# Nanobody design against a cupin domain-containing protein

Target, a cupin domain-containing protein: MAFYRLFTGPDGQSHMEEYKPPNEMPATGLVFRKHEPGNFIDWHTAPRKQFLVTLEGEVEIGLGDGTVYRLGPGDMMLAEDLDGQGHTTRAVGEIPRVSIAIPVE

Starting nanobody, numbered sequentially along its chain: QVQLQESGGGLVQPGGSLRLSCAASGSVSSLAVTGWYRQPPGKQREWVATIFKSGRIGYADSVKGRFAISRDNAKNTVYLQMNDLKPEDTAVYYCNAPKGYSNSWGQGTQVTVSS

The predicted pose of the binder on its target:
Amino acid sequence: MAFYRLFTGPDGQSHMEEYKPPNEMPATGLVFRKHEPGNFIDWHTAPRKQFLVTLEGEVEIGLGDGTVYRLGPGDMMLAEDLDGQGHTTRAVGEIPRVSIAIPVE
Amino acid sequence: QVQLQESGGGLVQPGGSLRLSCAASGSVSSLAVTGWYRQPPGKQREWVATIFKSGRIGYADSVKGRFAISRDNAKNTVYLQMNDLKPEDTAVYYCNAPKGYSNSWGQGTQVTVSS
């Protein structure tokens, strides 16, 4: 179980770091998502500060330096790379990625 | 798809100034960031400065207050004004305008700071 934070650095690139979330975070919504294996979202920024939880399947998050992070069930990511290059998102593995997006304050 | 060409490097004495240019052509309208990087002799390439499409700017700590990045949208050119140059600024300077995994780097321009 991994907890990540995805953010825009001063170089305009998205960076990934280990993140320890607080026990409580105010949230404004909850969005259920499902993506078939091979689904690819080309370079984009996070639409808002949001927590992403993978429930089933796996996703690869690609960064500008070529680094790739693979997240599976129980892995969490705070996405807040709201500008800059952004990242890519690819559903991988053999089953659909089922995930929750949780906009946070 | 984006071609970059650096220019403006040269030999300069410590305390001197140079202005580097990064001219972009091709599919430039989608670029979110343009950055300057440098590779000192025998060292890894390091980030220097970035200008965002929005106009936001970032600098490495080692160059803050001495270097200034700017952009001329009419010419699709990004500049790096380098003032108060020091021997440790000696490097090949590259501009970079990433688009996916396709890396848009120029050929580099040599900056040498020596008496």
């Amino acid at each position: 179980m991994a907890f990540y934070r995805l953010f825009t650095g001063p170089d305009g690139q998205s960076h990934m770091e280990e993140y320890k979330p607080p026990n409580e975070m105010p949230a404004t919504g909850l969005v259920f998502r499902k993506h078939e294996p091979g689904n690819f979202i080309d370079w984009h920024t996070a639409p808002r500060k949001q927590f992403l939880v993978t429930l089933e399947g796996e996703v690869e998050i690609g960064l500008g330096d070529g680094t790739v992070y693979r997240l599976g069930p129980g892995d969490m990511m705070l996405a807040e790379d709201l500008d800059g290059q952004g990242h890519t998102t690819r559903a991988v593995g053999e089953i659909p990625r089922v995930s929750i997006a949780i906009p946070v304050e | 798809q984006v071609q970059l060409q650096e220019s403006g490097g040269g030999l300069v004495q410590p305390g001197g100034s140079l202005r580097l240019s990064c001219a972009a052509s091709g599919s430039v309208s989608s670029l979110a960031v343009t950055g300057w990087y440098r590779q000192p002799p025998g060292k890894q390439r390091e980030w220097v400065a970035t200008i965002f499409k929005s106009g936001r700017i970032g600098y490495a700590d080692s160059v803050k207050g001495r270097f200034a990045i700017s952009r001329d949208n009419a010419k699709n050119t990004v500049y790096l004004q380098m003032n108060d140059l020091k021997p440790e600024d000696t490097a090949v300077y590259y501009c970079n305008a990433p688009k996916g995994y396709s890396n848009s780097w120029g050929q580099g321009t040599q900056v040498t700071v020596s008496s």

All structures here, and all verdicts on whether a swap strengthens, weakens or preserves binding, are computed rather than measured.

## 1. F52H/K99L

F52H/K99L is expected to reduce affinity sharply. In the starting nanobody, F52 of CDR2 lies against target T8, G12, D83 and G84, while K99 of CDR3 only grazes target W43. The mutant cannot be placed reliably. A smaller, more polar ring may cover the glycines less well, but the swaps cannot be judged separately. The starting sequence remains the working design.

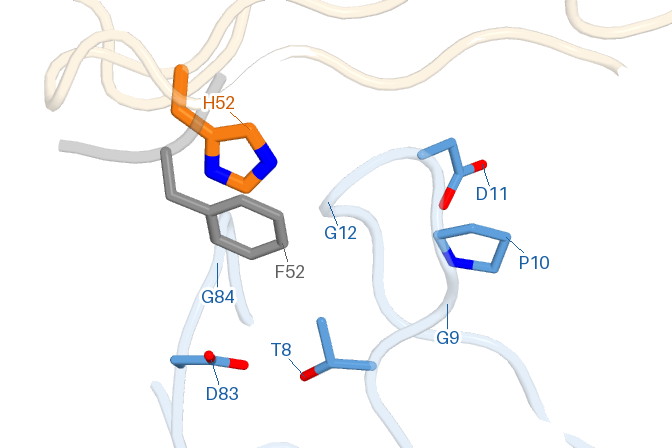
F52H with target T8, G12, D83 and G84, showing the old side chain in gray, the new one in orange and target residues in blue. Here and below, any dashes link polar atoms that lie close in one sampled model; the text goes by what most predictions agree on, which may be fewer bonds.

## 2. T50E

T50E is computed to be strongly unfavorable. T50, in CDR2, rests against target D11 and hydrogen-bonds to its backbone. With glutamate, no dependable binding mode emerges, plausibly because a longer, negative side chain crowds an aspartate. T50 stays.

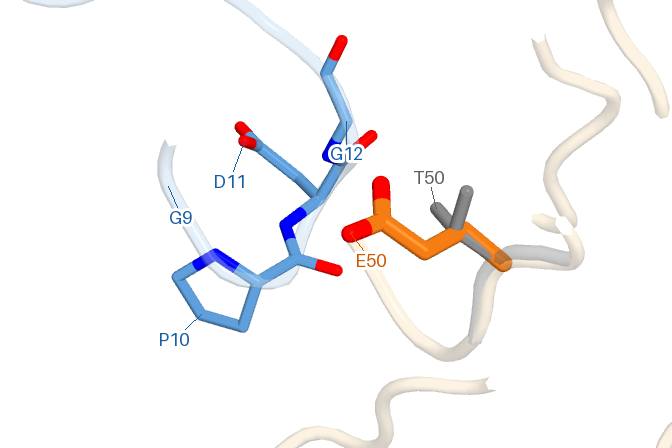
T50E laid onto the earlier pose, near target G9, P10, D11 and G12.

## 3. T50I

T50I is predicted to destabilize the complex greatly, and leaves its geometry uncertain. Isoleucine keeps threonine's branched shape but is larger and has no hydroxyl to offer the backbone of target D11. Shape and a neutral charge appear insufficient here, and the swap is dropped.

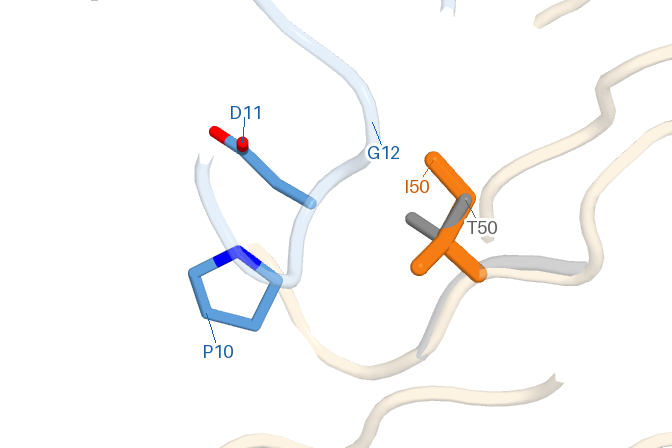
T50I laid onto the earlier pose, near target P10, D11 and G12.

## 4. P98T

P98T is expected to hurt. In CDR3, P98 sits against target Q85, and threonine replaces that packing with a hydrogen bond to the same residue. The bond may not repay the loss of proline's fit or its restraint on the loop. P98 is kept.

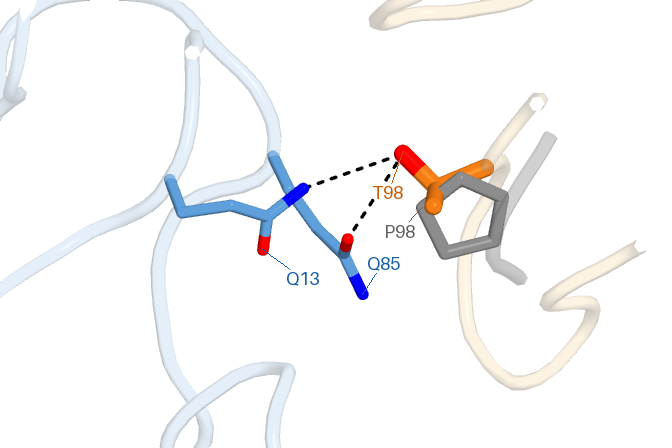
P98T with target Q13 and Q85.

## 5. T50K

For T50K, a large loss of affinity is predicted. Lysine might seem a natural partner for target D11, yet the mutant finds no convincing position on the target. Threonine's hydrogen bond is to the aspartate's backbone, at close range, so a long side chain probably fits poorly whatever its charge. T50 stays.

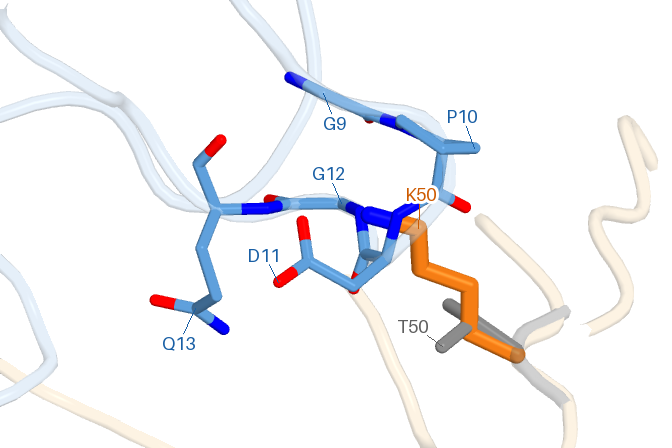
T50K laid onto the earlier pose, near target P10, D11, G12 and Q13.

## 6. T50L/G58K

T50L/G58K is computed to be highly unfavorable. Leucine removes the hydroxyl beside target D11, and lysine adds bulk where G58 of CDR2 skims target P10. The resulting complex is too uncertain to read. The earlier mutants make position 50 a likely culprit, though lysine may contribute. Neither swap is kept.

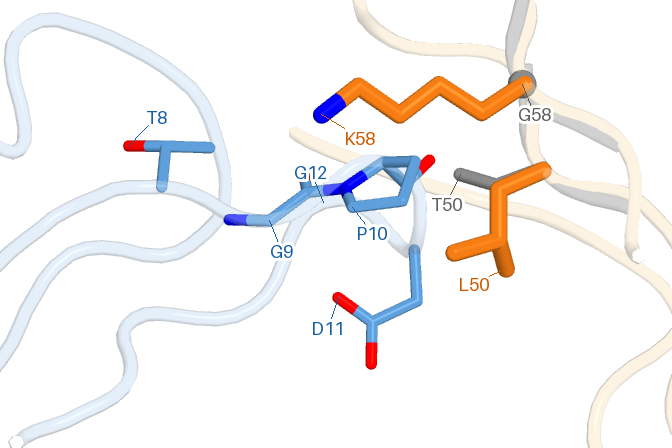
T50L/G58K laid onto the earlier pose, near target T8, G9, P10, D11 and G12.

## 7. R56E

R56E is expected to hurt badly. R56, in CDR2, forms a salt bridge with target D83, and the mutant has no trustworthy pose. Reversing the charge presumably turns that attraction into repulsion. The working design is unchanged.

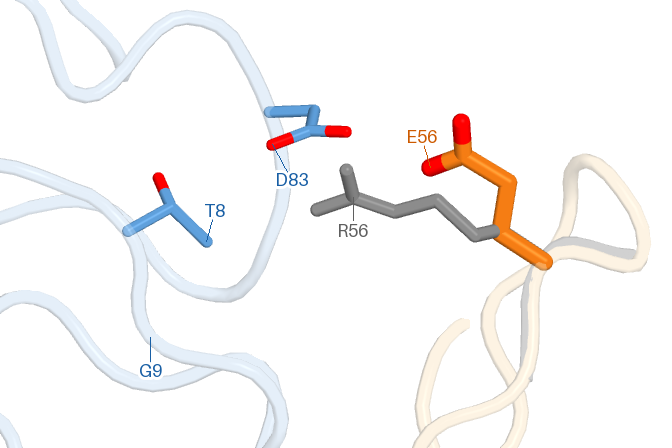
R56E laid onto the earlier pose, near target T8, G9 and D83.

## 8. P98M

P98M is predicted to destabilize the complex. Methionine keeps proline's contact with target Q85 and reaches target Q13, while the nanobody's F52 adds contact with target P10. The extra contacts do not explain the result; as with threonine, the cost may lie in a more flexible CDR3. P98 stays.

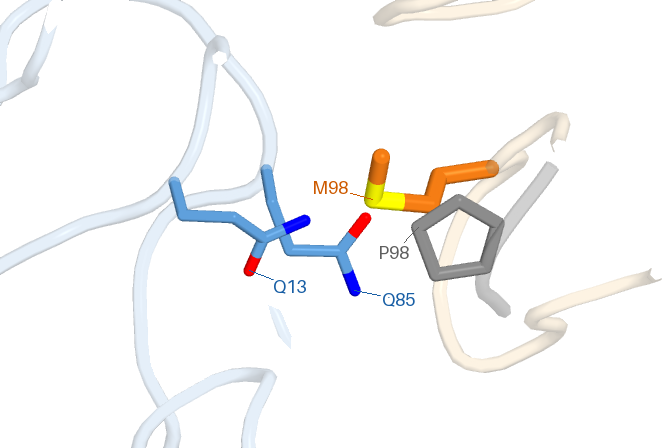
P98M with target Q13 and Q85.

## 9. R56K/N103T

R56K/N103T is expected to enhance affinity. Lysine preserves the salt bridge to target D83. In CDR3, N103 has no steady partner, whereas threonine brushes target G64 and D65. The backbone of the nanobody's P98 also gains a hydrogen bond to target Q85. Neither swap can be credited alone, and both enter the working design.

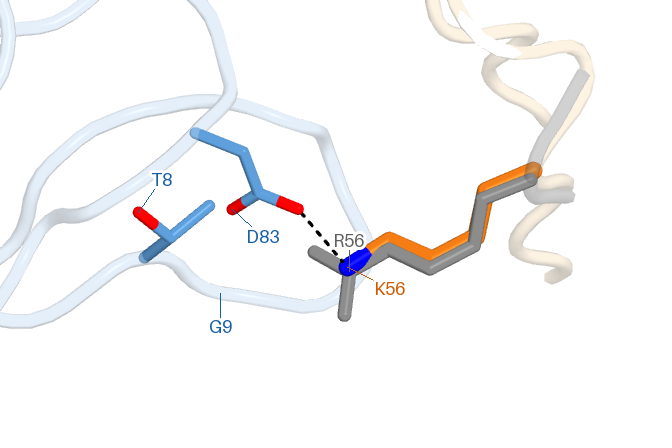
R56K with target T8, G9 and D83.

## 10. P98H

P98H is computed to be very unfavorable. In place of proline's backbone hydrogen bond to target Q85, histidine lies against Q85 and hydrogen-bonds to both it and target Q13. Farther along CDR3, however, Y101 loses its contact with target G62 and its hydrogen bond to target T88, meeting target D42 instead. This rearrangement suggests again that proline sets the loop's shape, and it is retained.

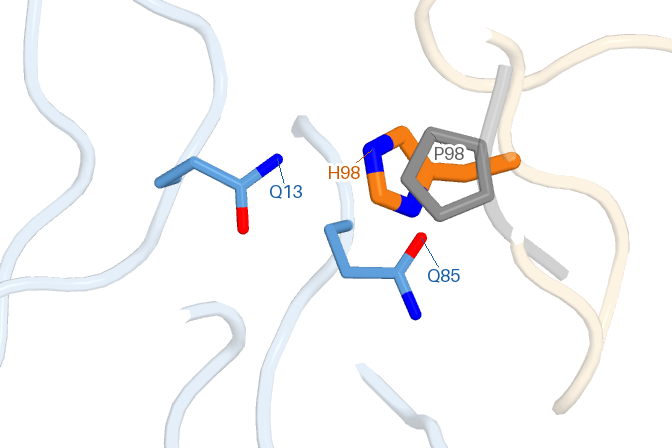
P98H with target Q13 and Q85, the old binder laid onto the new pose.

## 11. A32L/G58R

A32L/G58R is expected to reduce affinity greatly. A32 of CDR1 lightly touches target G84 and Q85, and leucine grazes only Q85. Arginine presses on target P10, which G58 merely skims.

The nanobody shifts, bringing V33 against target Q85 and P98 against target W43, with framework Y37 hydrogen-bonding to target D11. Meanwhile F52 leaves target T8 and D83, and the K56 salt bridge breaks. Added bulk at either site may push CDR2 out of place. Both swaps are discarded.

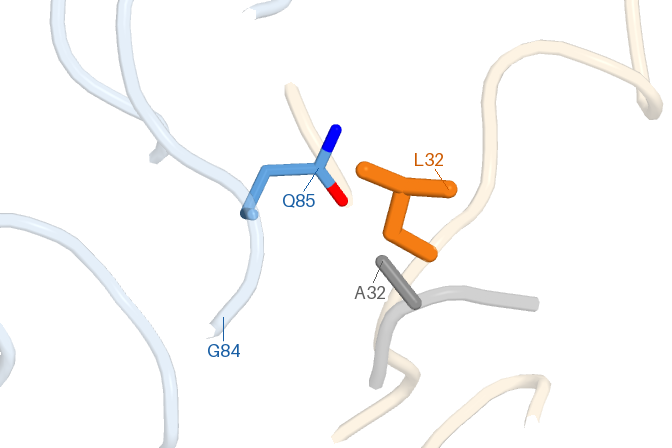
A32L with target G84 and Q85.

## 12. Y101G

Y101G is predicted to stabilize the complex. Tyrosine's contact with target G62 and hydrogen bond to target T88 disappear, and glycine only brushes target G66. The P98 backbone also loses its bond to target Q85. In exchange, the nanobody's K99 settles against target W43 and Q85, and its G100 forms a backbone-to-backbone hydrogen bond with target G64. Removing the ring probably lets CDR3 approach with its main chain. The swap joins the working design.

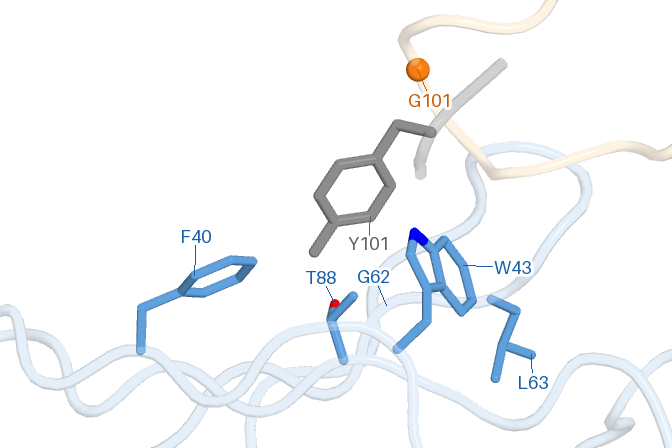
Y101G with target F40, W43, G62, L63 and T88.

## 13. T50S

T50S is expected to help. Serine retains both the contact with target D11 and the hydrogen bond to its backbone. A32 and V33 of CDR1 now lie against target Q85, which K99 leaves, and the P98 backbone hydrogen-bonds to target Q13. Shedding a methyl group while keeping the hydroxyl may let the nanobody seat more closely. S50 is carried forward.

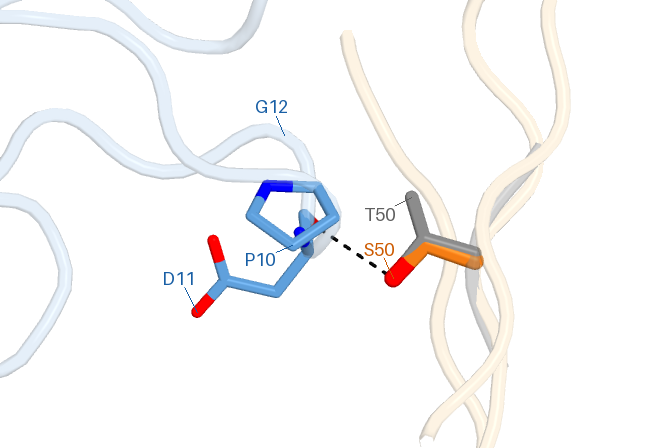
T50S with target P10, D11 and G12.

## 14. G58D

G58D is computed to be unfavorable. Aspartate makes fuller contact with target P10 than glycine does, but a carboxylate is a poor match for a nonpolar ring, and the acidic target D11 is next in the chain. Either could account for the penalty. G58 stays.

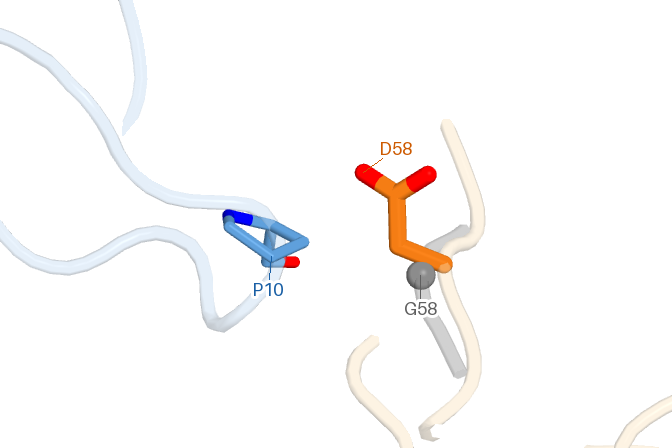
G58D with target P10.

## 15. S50G/F52I

S50G/F52I is predicted to destabilize the complex severely, with no reliable pose remaining. Glycine removes the hydroxyl beside target D11, and isoleucine replaces the flat ring spanning target T8, G12, D83 and G84. Either loss could be responsible, and neither swap is adopted.

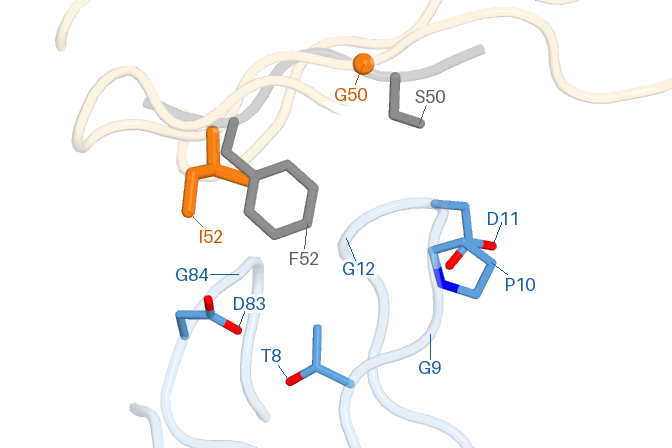
S50G/F52I laid onto no additional structure, with target T8, D11, G12, D83 and G84.

## 16. F52T

F52T is expected to hurt considerably. Phenylalanine's contacts with target T8, G12, D83 and G84 shrink to a faint touch on G12. Threonine is probably too short to span these two stretches of the target chain. F52 is retained.

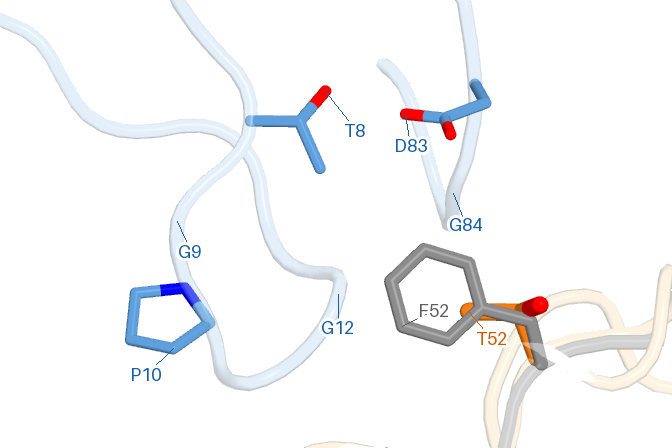
F52T with target T8, G12, D83 and G84.

## 17. F52R

F52R is expected to reduce affinity, though less than F52T. Arginine keeps contact with target G12, hydrogen-bonds to the backbone of target G9 and forms a salt bridge with target D83. It gives up the ring's packing against target T8 and G84, and the nanobody's K56 loses its own bridge to D83. The new charge thus seems to displace an existing interaction while covering the surface less well. F52 stays.

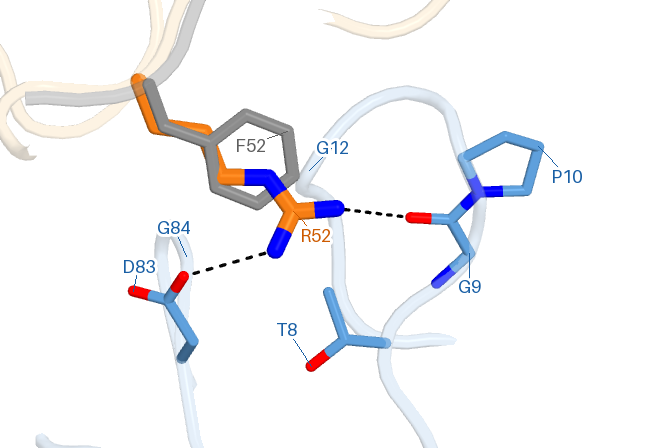
F52R with target T8, G9, G12, D83 and G84.

## The resulting design

The best design carries T50S/R56K/Y101G/N103T: QVQLQESGGGLVQPGGSLRLSCAASGSVSSLAVTGWYRQPPGKQREWVASIFKSGKIGYADSVKGRFAISRDNAKNTVYLQMNDLKPEDTAVYYCNAPKGGSTSWGQGTQVTVSS

It is computed to be much more favorable than the starting nanobody, and its interface is predicted with confidence.

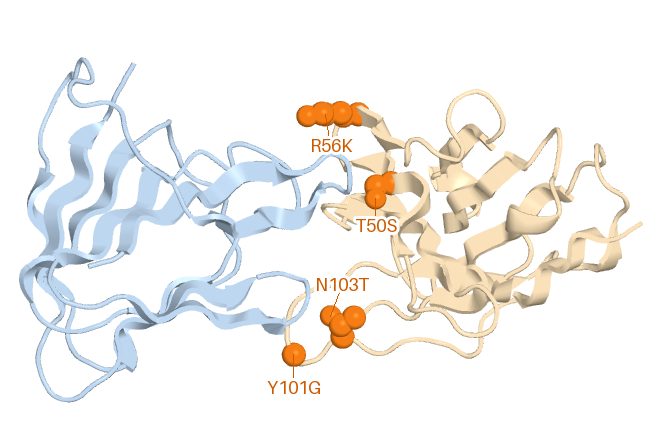
The final complex, with the target in pale blue, the nanobody in pale orange and side chains that differ from the start as orange spheres.

## What the target wants

The predictions favor a close CDR2 fit against target residues 8 to 12 and D83 and G84. Position 50 wants a small hydroxyl for the backbone of target D11, with serine preferred to threonine. Position 52 wants a broad, nonpolar ring over target G12 and G84, and no replacement tried matches phenylalanine. Position 56 wants a positive charge for target D83, which lysine or arginine supplies. Around these, framework W47 lies against target P10 and D11, V33 covers target G12, G84 and Q85, and A32 meets target Q85. W47 and V33 are never varied, so their preferences are unknown.

In CDR3, the models favor proline at 98 and glycine at 101. This pairing lets the P98 backbone bond to target Q13, the K99 and G100 backbones bond to target G64, and K99 rest against target W43. T103 is supported only together with K56.

The predictions argue against larger or charged side chains at 50, an acid at 56 or 58, and replacing F52 or P98. Added bulk at 32 and 58 is also suspect, although the evidence at 32 comes from a double swap. Extra contacts alone are a poor guide here: several mutants gain them yet are predicted to bind less well, while two of the favorable steps simply make a side chain smaller.